Target, a bacterial plasmid stabilization system protein or one domain of it: MELKWTRKALADLARLHEFPAPVSRQAAARAVQALAKAPTILLSNPRIGEQLFQFAPREVRRILVAQYEVRYEIRDSVIYVLRLWHTREDRA

Starting binder, a 91-residue minibinder: NNSSSSKSEEEKLLENKEGRVSSPFGAKVIADLAMIYLEGLEGGDIEKLKKGVEKEKRILKERDFDPELRKMIEDLIKKVEKVIKELEAAQ

Predicted complex (target, then binder):
Amino acid sequence: MELKWTRKALADLARLHEFPAPVSRQAAARAVQALAKAPTILLSNPRIGEQLFQFAPREVRRILVAQYEVRYEIRDSVIYVLRLWHTREDRA
Amino acid sequence: NNSSSSKSEEEKLLENKEGRVSSPFGAKVIADLAMIYLEGLEGGDIEKLKKGVEKEKRILKERDFDPELRKMIEDLIKKVEKVIKELEAAQ
């Protein structure tokens, strides 16, 4: 099982410093570090996240990390981190 | 007549759909820079923040990153350096 990040996921991670922190900046800094590392737990537990069936037949799932959603896909023994965003972020 | 090797069709399709993919190393660089940025906004240790930025700049120069990821990291470095300069001026 390998872990890879899409360009969109990397861009999402990079812009976290621009999202208004609903809590302290210290908490936001911890969240950024947690988000960079959290997908590695998926290597041992790939299906721990909730499956998002609207993407079928692609196996897309999500986990929650420090008030952020991490969306990922499992394909051919590879986990692709697809997107990251804050759960209160406007998605319209 | 077949020239050599190739990516599988599945790899090509995935790249076209979600764009290029990279190893977790790019994510680590971005997370480290974002953390330095946020610590700088909190008024952290300037010398520690500068050392952190220099480390990431060396990684950027020593490793081969695709151009879009390289630009993303460079843009983040600029933002971090701006915060450090503002922190220095406020001493």

The site spans a strand and neighbouring helices of the target. A binder loop runs along target residues K4, W5 and T6, near Y80. The binder's helix 2 lies across the largely nonpolar surface of target L10, L13, A14 and V32, reaching H17 and R25, while binder D66 and E68 pair with target R7.

Nothing here is measured: all structures and binding effects are computational predictions. Each trial makes substitutions in the running best, and only those that improve on it are carried forward.

## Trial 1

With A27V, I30M and E42L on the binder, predicted affinity falls far below the running best. Originally, these helix 2 positions touch target W5, the L10/L13/A14 patch and R25, respectively. The variant has no reliable pose, so the responsible substitution cannot be identified.

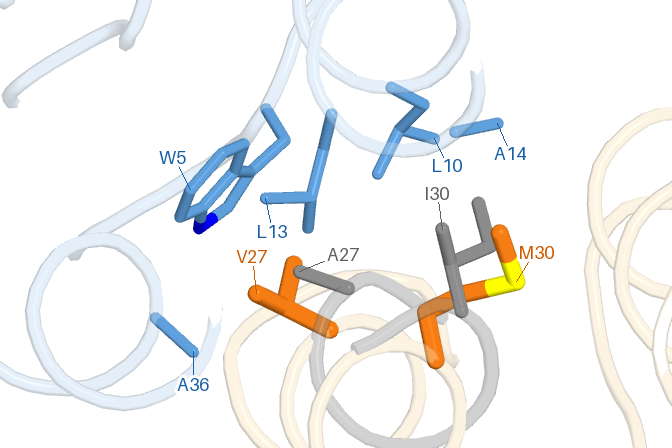
A27V and I30M near target W5, L10, L13 and A14, with old side chains gray, new ones orange and target residues blue. These views use one predicted model apiece and draw its polar contacts as dashes; the description keeps to bonds found in a majority of the models.

## Trial 2

Once L38F is adopted, the binder is predicted to bind about as before. In helix 2, the ring keeps leucine's contacts with target H17, A28 and A29 and adds R25 and V32, while binder R20 comes near the like-charged target R7. There seems to be room for the ring but little net reward.

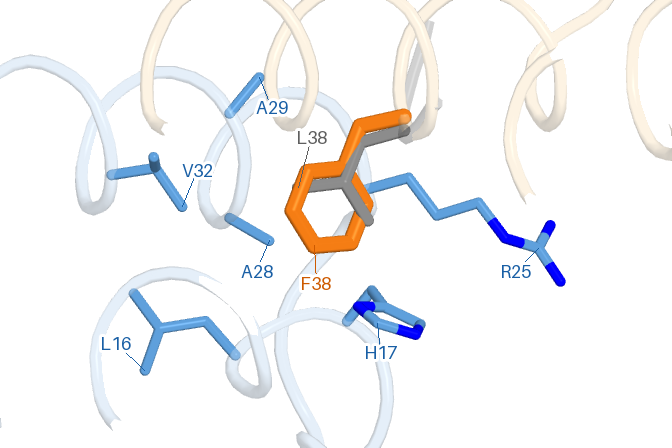
L38F among target H17, R25, A28, A29 and V32.

## Trial 3

If V21Q and S22W go ahead, the running best is expected to remain the better binder. In the loop, V21 rests against target K4, T6 and Y80, and S22 makes a backbone hydrogen bond with target W5. The variant cannot be placed confidently; glutamine's polarity or tryptophan's bulk could disturb this close fit.

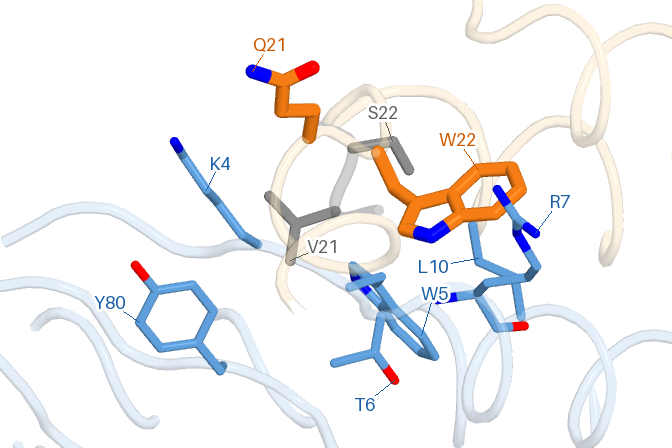
V21Q and S22W beside target K4, W5, T6 and Y80.

## Trial 4

Swap in E18K, I30E and K79Q, and the modelled binder ends up far weaker. No dependable pose emerges. I30E would bring a charge to target L10, L13 and A14, and K79Q removes the salt bridge to the target's E18. Either could be costly, as could reversing the charge of the binder's own E18, which grazes target T6.

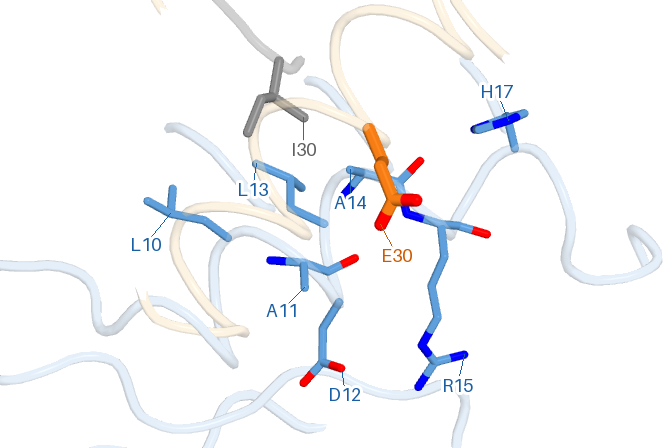
I30E near target L10, L13 and A14, with the variant laid onto the earlier design's pose.

## Trial 5

The effect of K17Y on predicted target engagement is an improvement over the running best. The loop lysine has no steady contact, whereas tyrosine lies against target T6, Y80 and L82 and hydrogen-bonds to E73. A ring with a polar tip plausibly suits this mixed surface. Binder L14 also gains contacts with target F55 and R58. K17Y is carried forward.

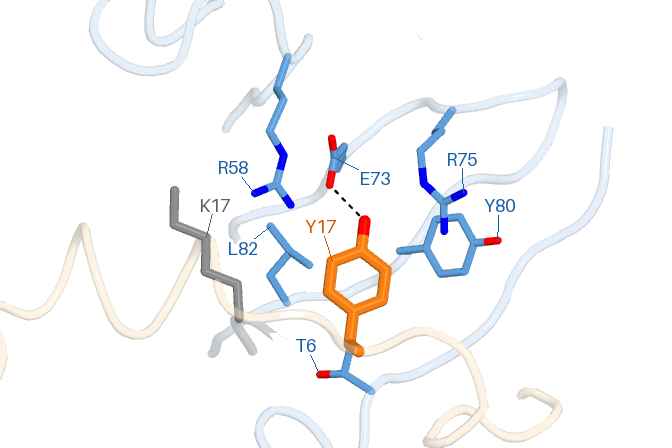
K17Y with target T6, E73, Y80 and L82, the old binder laid onto the new pose.

## Trial 6

The model estimates that E18D, S23V and I30M greatly diminish binding. In the running best, binder E18 pairs with target R75, S23 skims target L3 and W5, and I30 covers the nonpolar patch. The variant's placement is uncertain. Every change to I30 so far accompanies a large loss, though always alongside other substitutions.

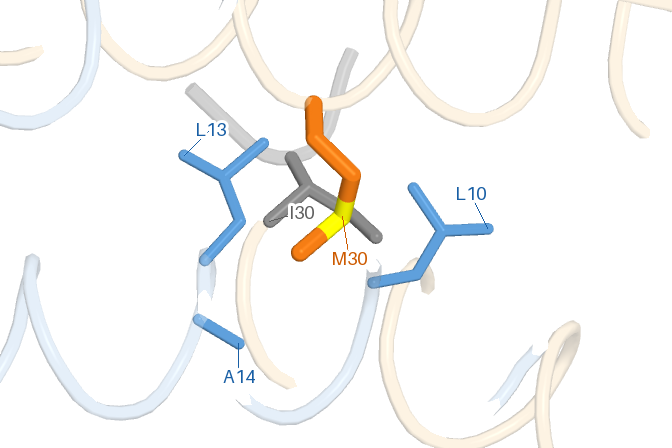
I30M against target L10, L13 and A14.

## Trial 7

With R20E on the binder, predicted affinity roughly matches the running best. This loop position keeps its backbone hydrogen bond to target R7 and trades a like-charge encounter for a salt bridge. The pairing may be worth little because water competes for both charges.

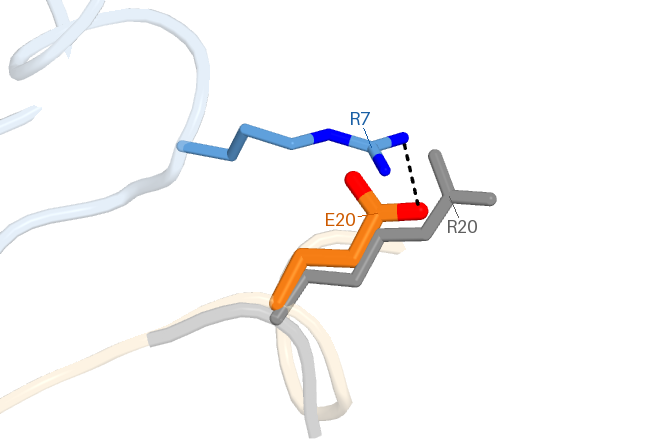
R20E next to target R7.

## Trial 8

Once E9Q, V21F and E68D are adopted, the binder is predicted to hold the target more loosely. Binder position 9 makes no steady contact either way, and D68 keeps the salt bridge to target R7. F21 retains target K4 and Y80 but loses W5 and T6, making a poorly fitting ring a possible cause.

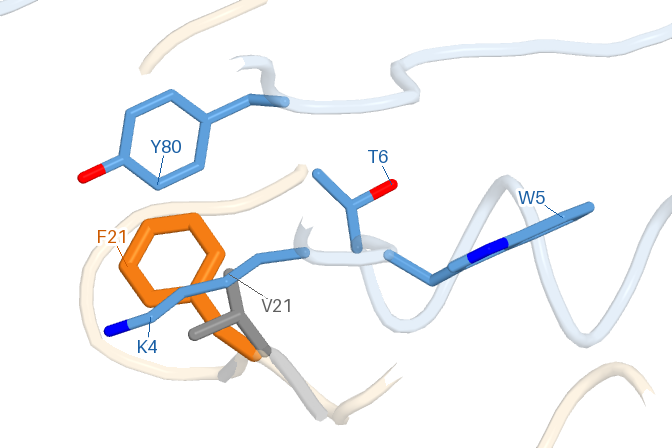
V21F beside target K4, W5, T6 and Y80.

## Trial 9

If L14F, Y17F and K79R go ahead, the running best is expected to be much the better binder. Y17F removes the hydroxyl that bonds to target E73, L14F enlarges a helix 1 side chain against target F55 and R58, and K79R alters the partner of target E18. Without a trustworthy pose, these effects cannot be separated.

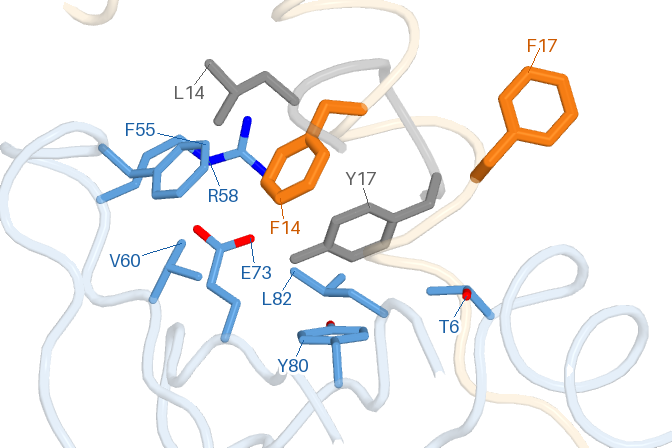
L14F and Y17F near target F55, R58, E73 and Y80, with the variant laid onto the earlier design's pose.

## Trial 10

Swap in V21I and the modelled binder ends up far weaker. Isoleucine keeps target K4, T6 and Y80 but loses W5, and binder P24 leaves target L3. The extra carbon may shift the loop in this setting, although these small changes hardly explain so large a drop.

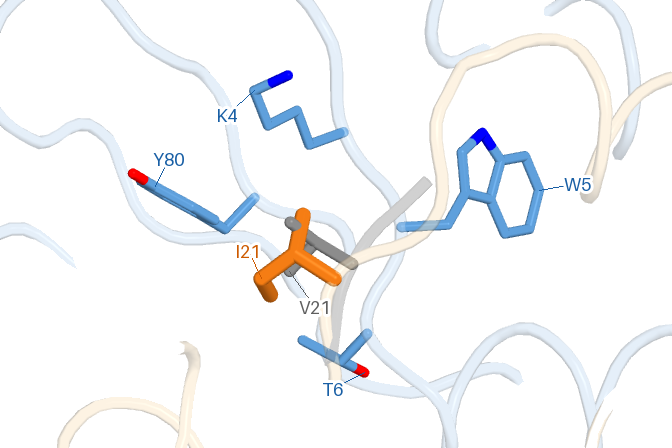
V21I beside target K4, W5, T6 and Y80.

## Trial 11

The effect of L13Y, P24A and A27S on predicted engagement is a large reduction. In helix 1, Y13 turns a glancing contact into hydrogen bonds with target T6 and the K8 backbone. However, A24 all but loses proline's contact with target L3, S27 puts a hydroxyl against target W5, and binder M72 leaves target A14. Those changes may outweigh the new bonds.

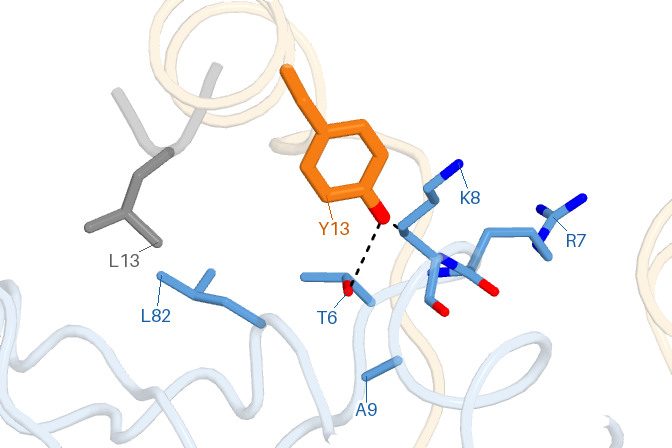
L13Y near target T6 and K8, the old binder laid onto the new pose.

## Trial 12

The model estimates that V21I, E39K and L69N boost binding. I21 again loses target W5, and K39 has no steady contact. In helix 4, N69 stays against target L10 and adds a hydrogen bond to the R7 backbone, while binder S22 gains contacts with target W5 and R7. Since V21I alone is predicted to be harmful, its companions probably compensate. All three are carried forward.

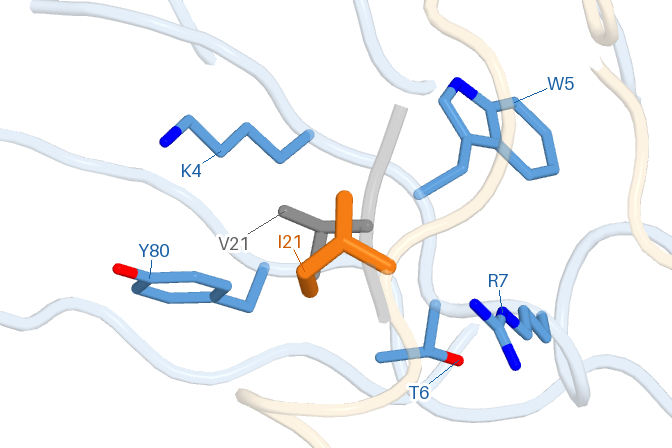
V21I with target K4, W5, T6, R7 and Y80.

## Trial 13

With R20E, L41V and D66E on the binder, predicted affinity falls far below the running best. Binder positions 20 and 66 keep their contacts with target R7. The shorter V41 in helix 2 holds target R25 but loses Q26, and binder Y37 and K79 lose target A29 and H17, respectively. With contacts also gained elsewhere, the size of the drop is unexplained.

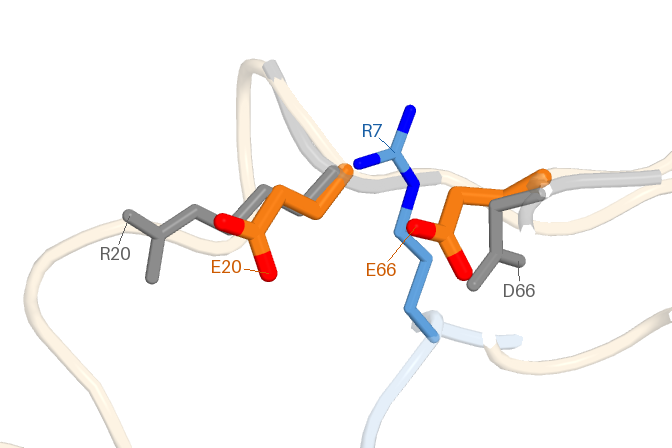
R20E and D66E around target R7.

## Trial 14

Once L13M, Y17D and K79S are adopted, the binder is predicted to bind about as before. D17 gives up all of tyrosine's contacts, and binder E18 loses target R75. M13 only brushes target R58, while S79 gains a hydrogen bond to target H17. The contacts do not explain the tie, which suggests Y17 is dispensable in this setting.

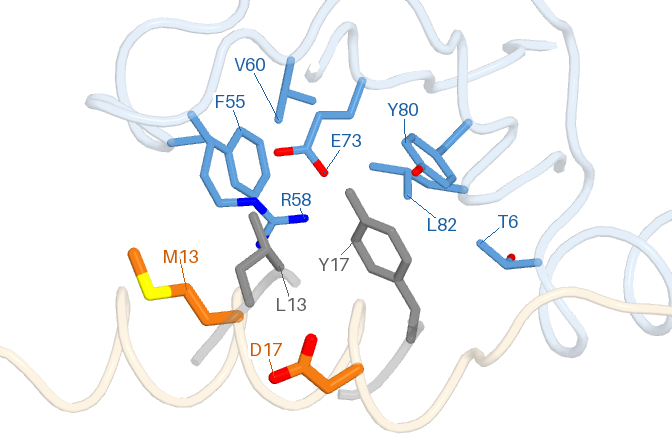
Y17D and L13M near target T6, R58, E73, Y80 and L82.

## Trial 15

If G19K, R20E and V29I go ahead, the running best is expected to be roughly matched. K19 loses glycine's faint contact with target R7, E20 preserves the backbone bond to it, and binder position 29 stays out of steady contact. The interface changes little, consistent with the result.

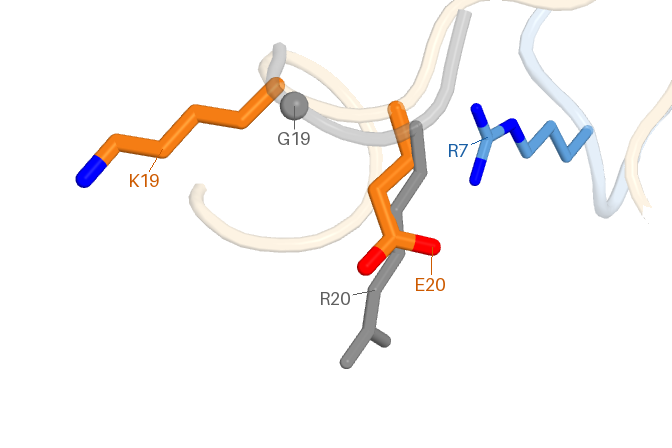
G19K and R20E near target R7.

## Trial 16

Swap in R20E, A31F and A34I, and the modelled binder ends up stronger. The pose shifts: F31 moves from target K37 to W5, L10, L13 and A36, and I34 from target V32 and Q33 to L10, L13 and A14. E20 now touches target K8, and binder S22 loses its hydrogen bonds to target W5. Fuller nonpolar coverage by helix 2 is the likely gain, though no substitution is isolated. All three are carried forward.

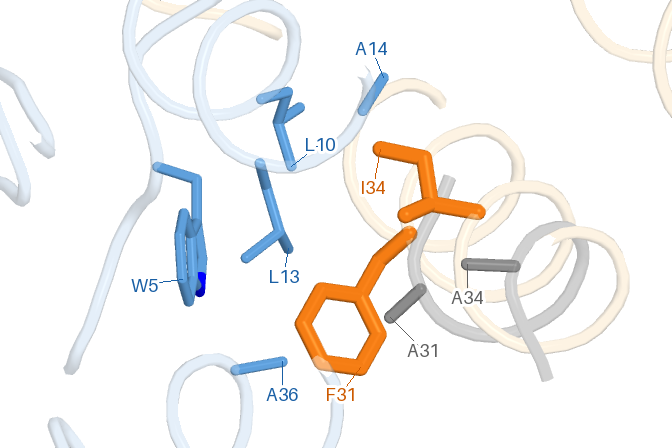
A31F and A34I against target W5, L10, L13, A14 and A36, the old binder laid onto the new pose.

## Trial 17

The effect of L13Y and S22P on predicted engagement is an improvement. Where leucine touches only target R83, Y13 also reaches T6, K8 and L82, hydrogen-bonding to T6 and the L82 backbone. P22 replaces a marginal contact with packing against target T6 and R7, and may stiffen the loop. Given trial 11, tyrosine's value may depend on its surroundings. Both are carried forward.

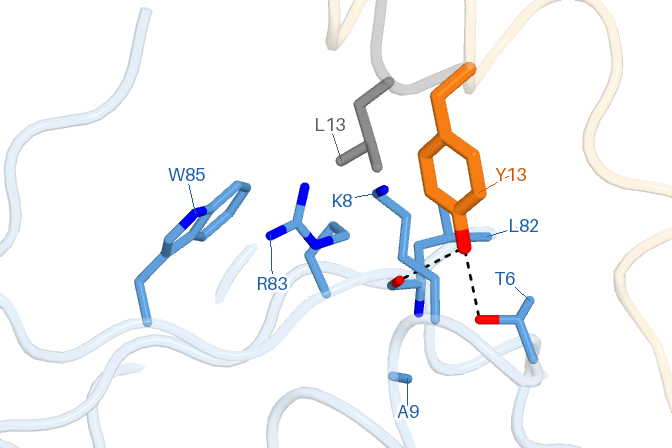
L13Y among target T6, K8, L82 and R83.

## Trial 18

The model estimates that E20D leaves binding essentially unchanged. Binder E20 by now has a backbone bond and a salt bridge with target R7, and aspartate keeps both. It adds a hydrogen bond to the target's K8 backbone, perhaps offset by binder Y13 losing its bond to target L82.

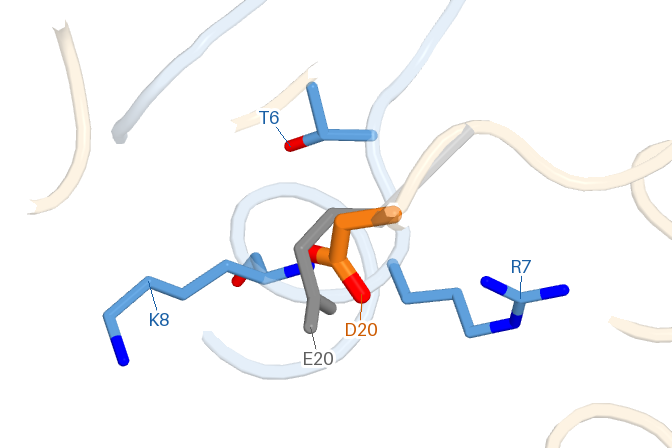
E20D beside target T6, R7 and K8.

## Trial 19

With F31L on the binder, predicted affinity roughly matches the running best. Leucine keeps target W5 and L10 but loses L13 and A36, while binder E10 gains target F55. A sizeable nonpolar side chain seems sufficient here, aromatic or not.

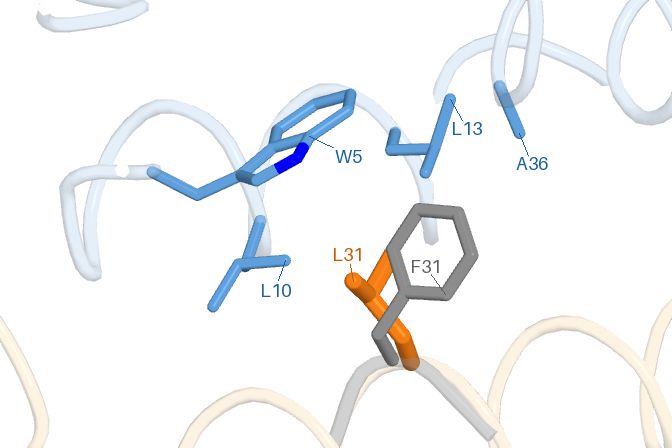
F31L against target W5, L10, L13 and A36.

## The overall best design

The design from trial 17 is the overall best, with a confidently modelled interface and far better predicted binding than the start. It carries L13Y, K17Y, R20E, V21I, S22P, A31F, A34I, E39K and L69N.

Final sequence: NNSSSSKSEEEKYLENYEGEIPSPFGAKVIFDLIMIYLKGLEGGDIEKLKKGVEKEKRILKERDFDPENRKMIEDLIKKVEKVIKELEAAQ

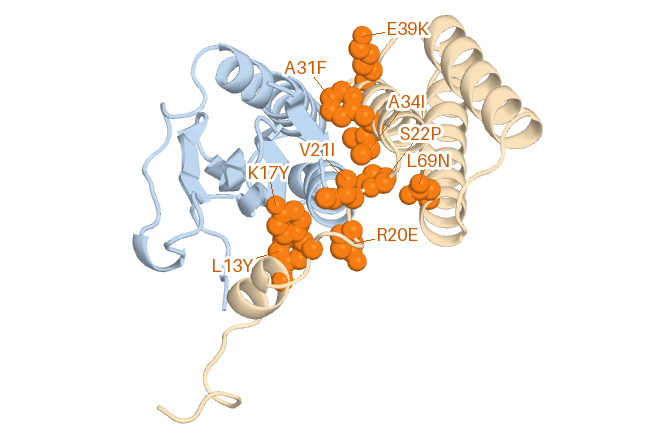
The whole final complex, target pale blue and binder pale orange, with side chains that differ from the start as orange spheres.

## What this target wants

The predictions favor nonpolar side chains from helix 2 over target W5, L10, L13 and A14: isoleucine at binder positions 30 and 34, and phenylalanine or leucine at 31. Further along, binder Y37, L38 and L41 surround target H17.

Across target T6, Y80 and L82, they favor tyrosines at binder positions 13 and 17, which combine packing with hydrogen bonds. Y17 is the only substitution to improve predicted binding alone, although a later variant does as well without it. Binder L14 covers target F55, and P22 and N69 sit against target R7.

Acidic binder residues meet the target's arginines: E10 with R83, E18 with R75, E20 and E68 with R7, E42 with R30 and E86 with R25. Yet adding a salt bridge at position 20 brings no clear predicted gain alone.

The predictions argue against methionine or glutamate at binder position 30, glutamine or phenylalanine at 21, and shortening L41, although each is seen only in combination. Position 21 needs particular care, since even isoleucine is favored only alongside other substitutions.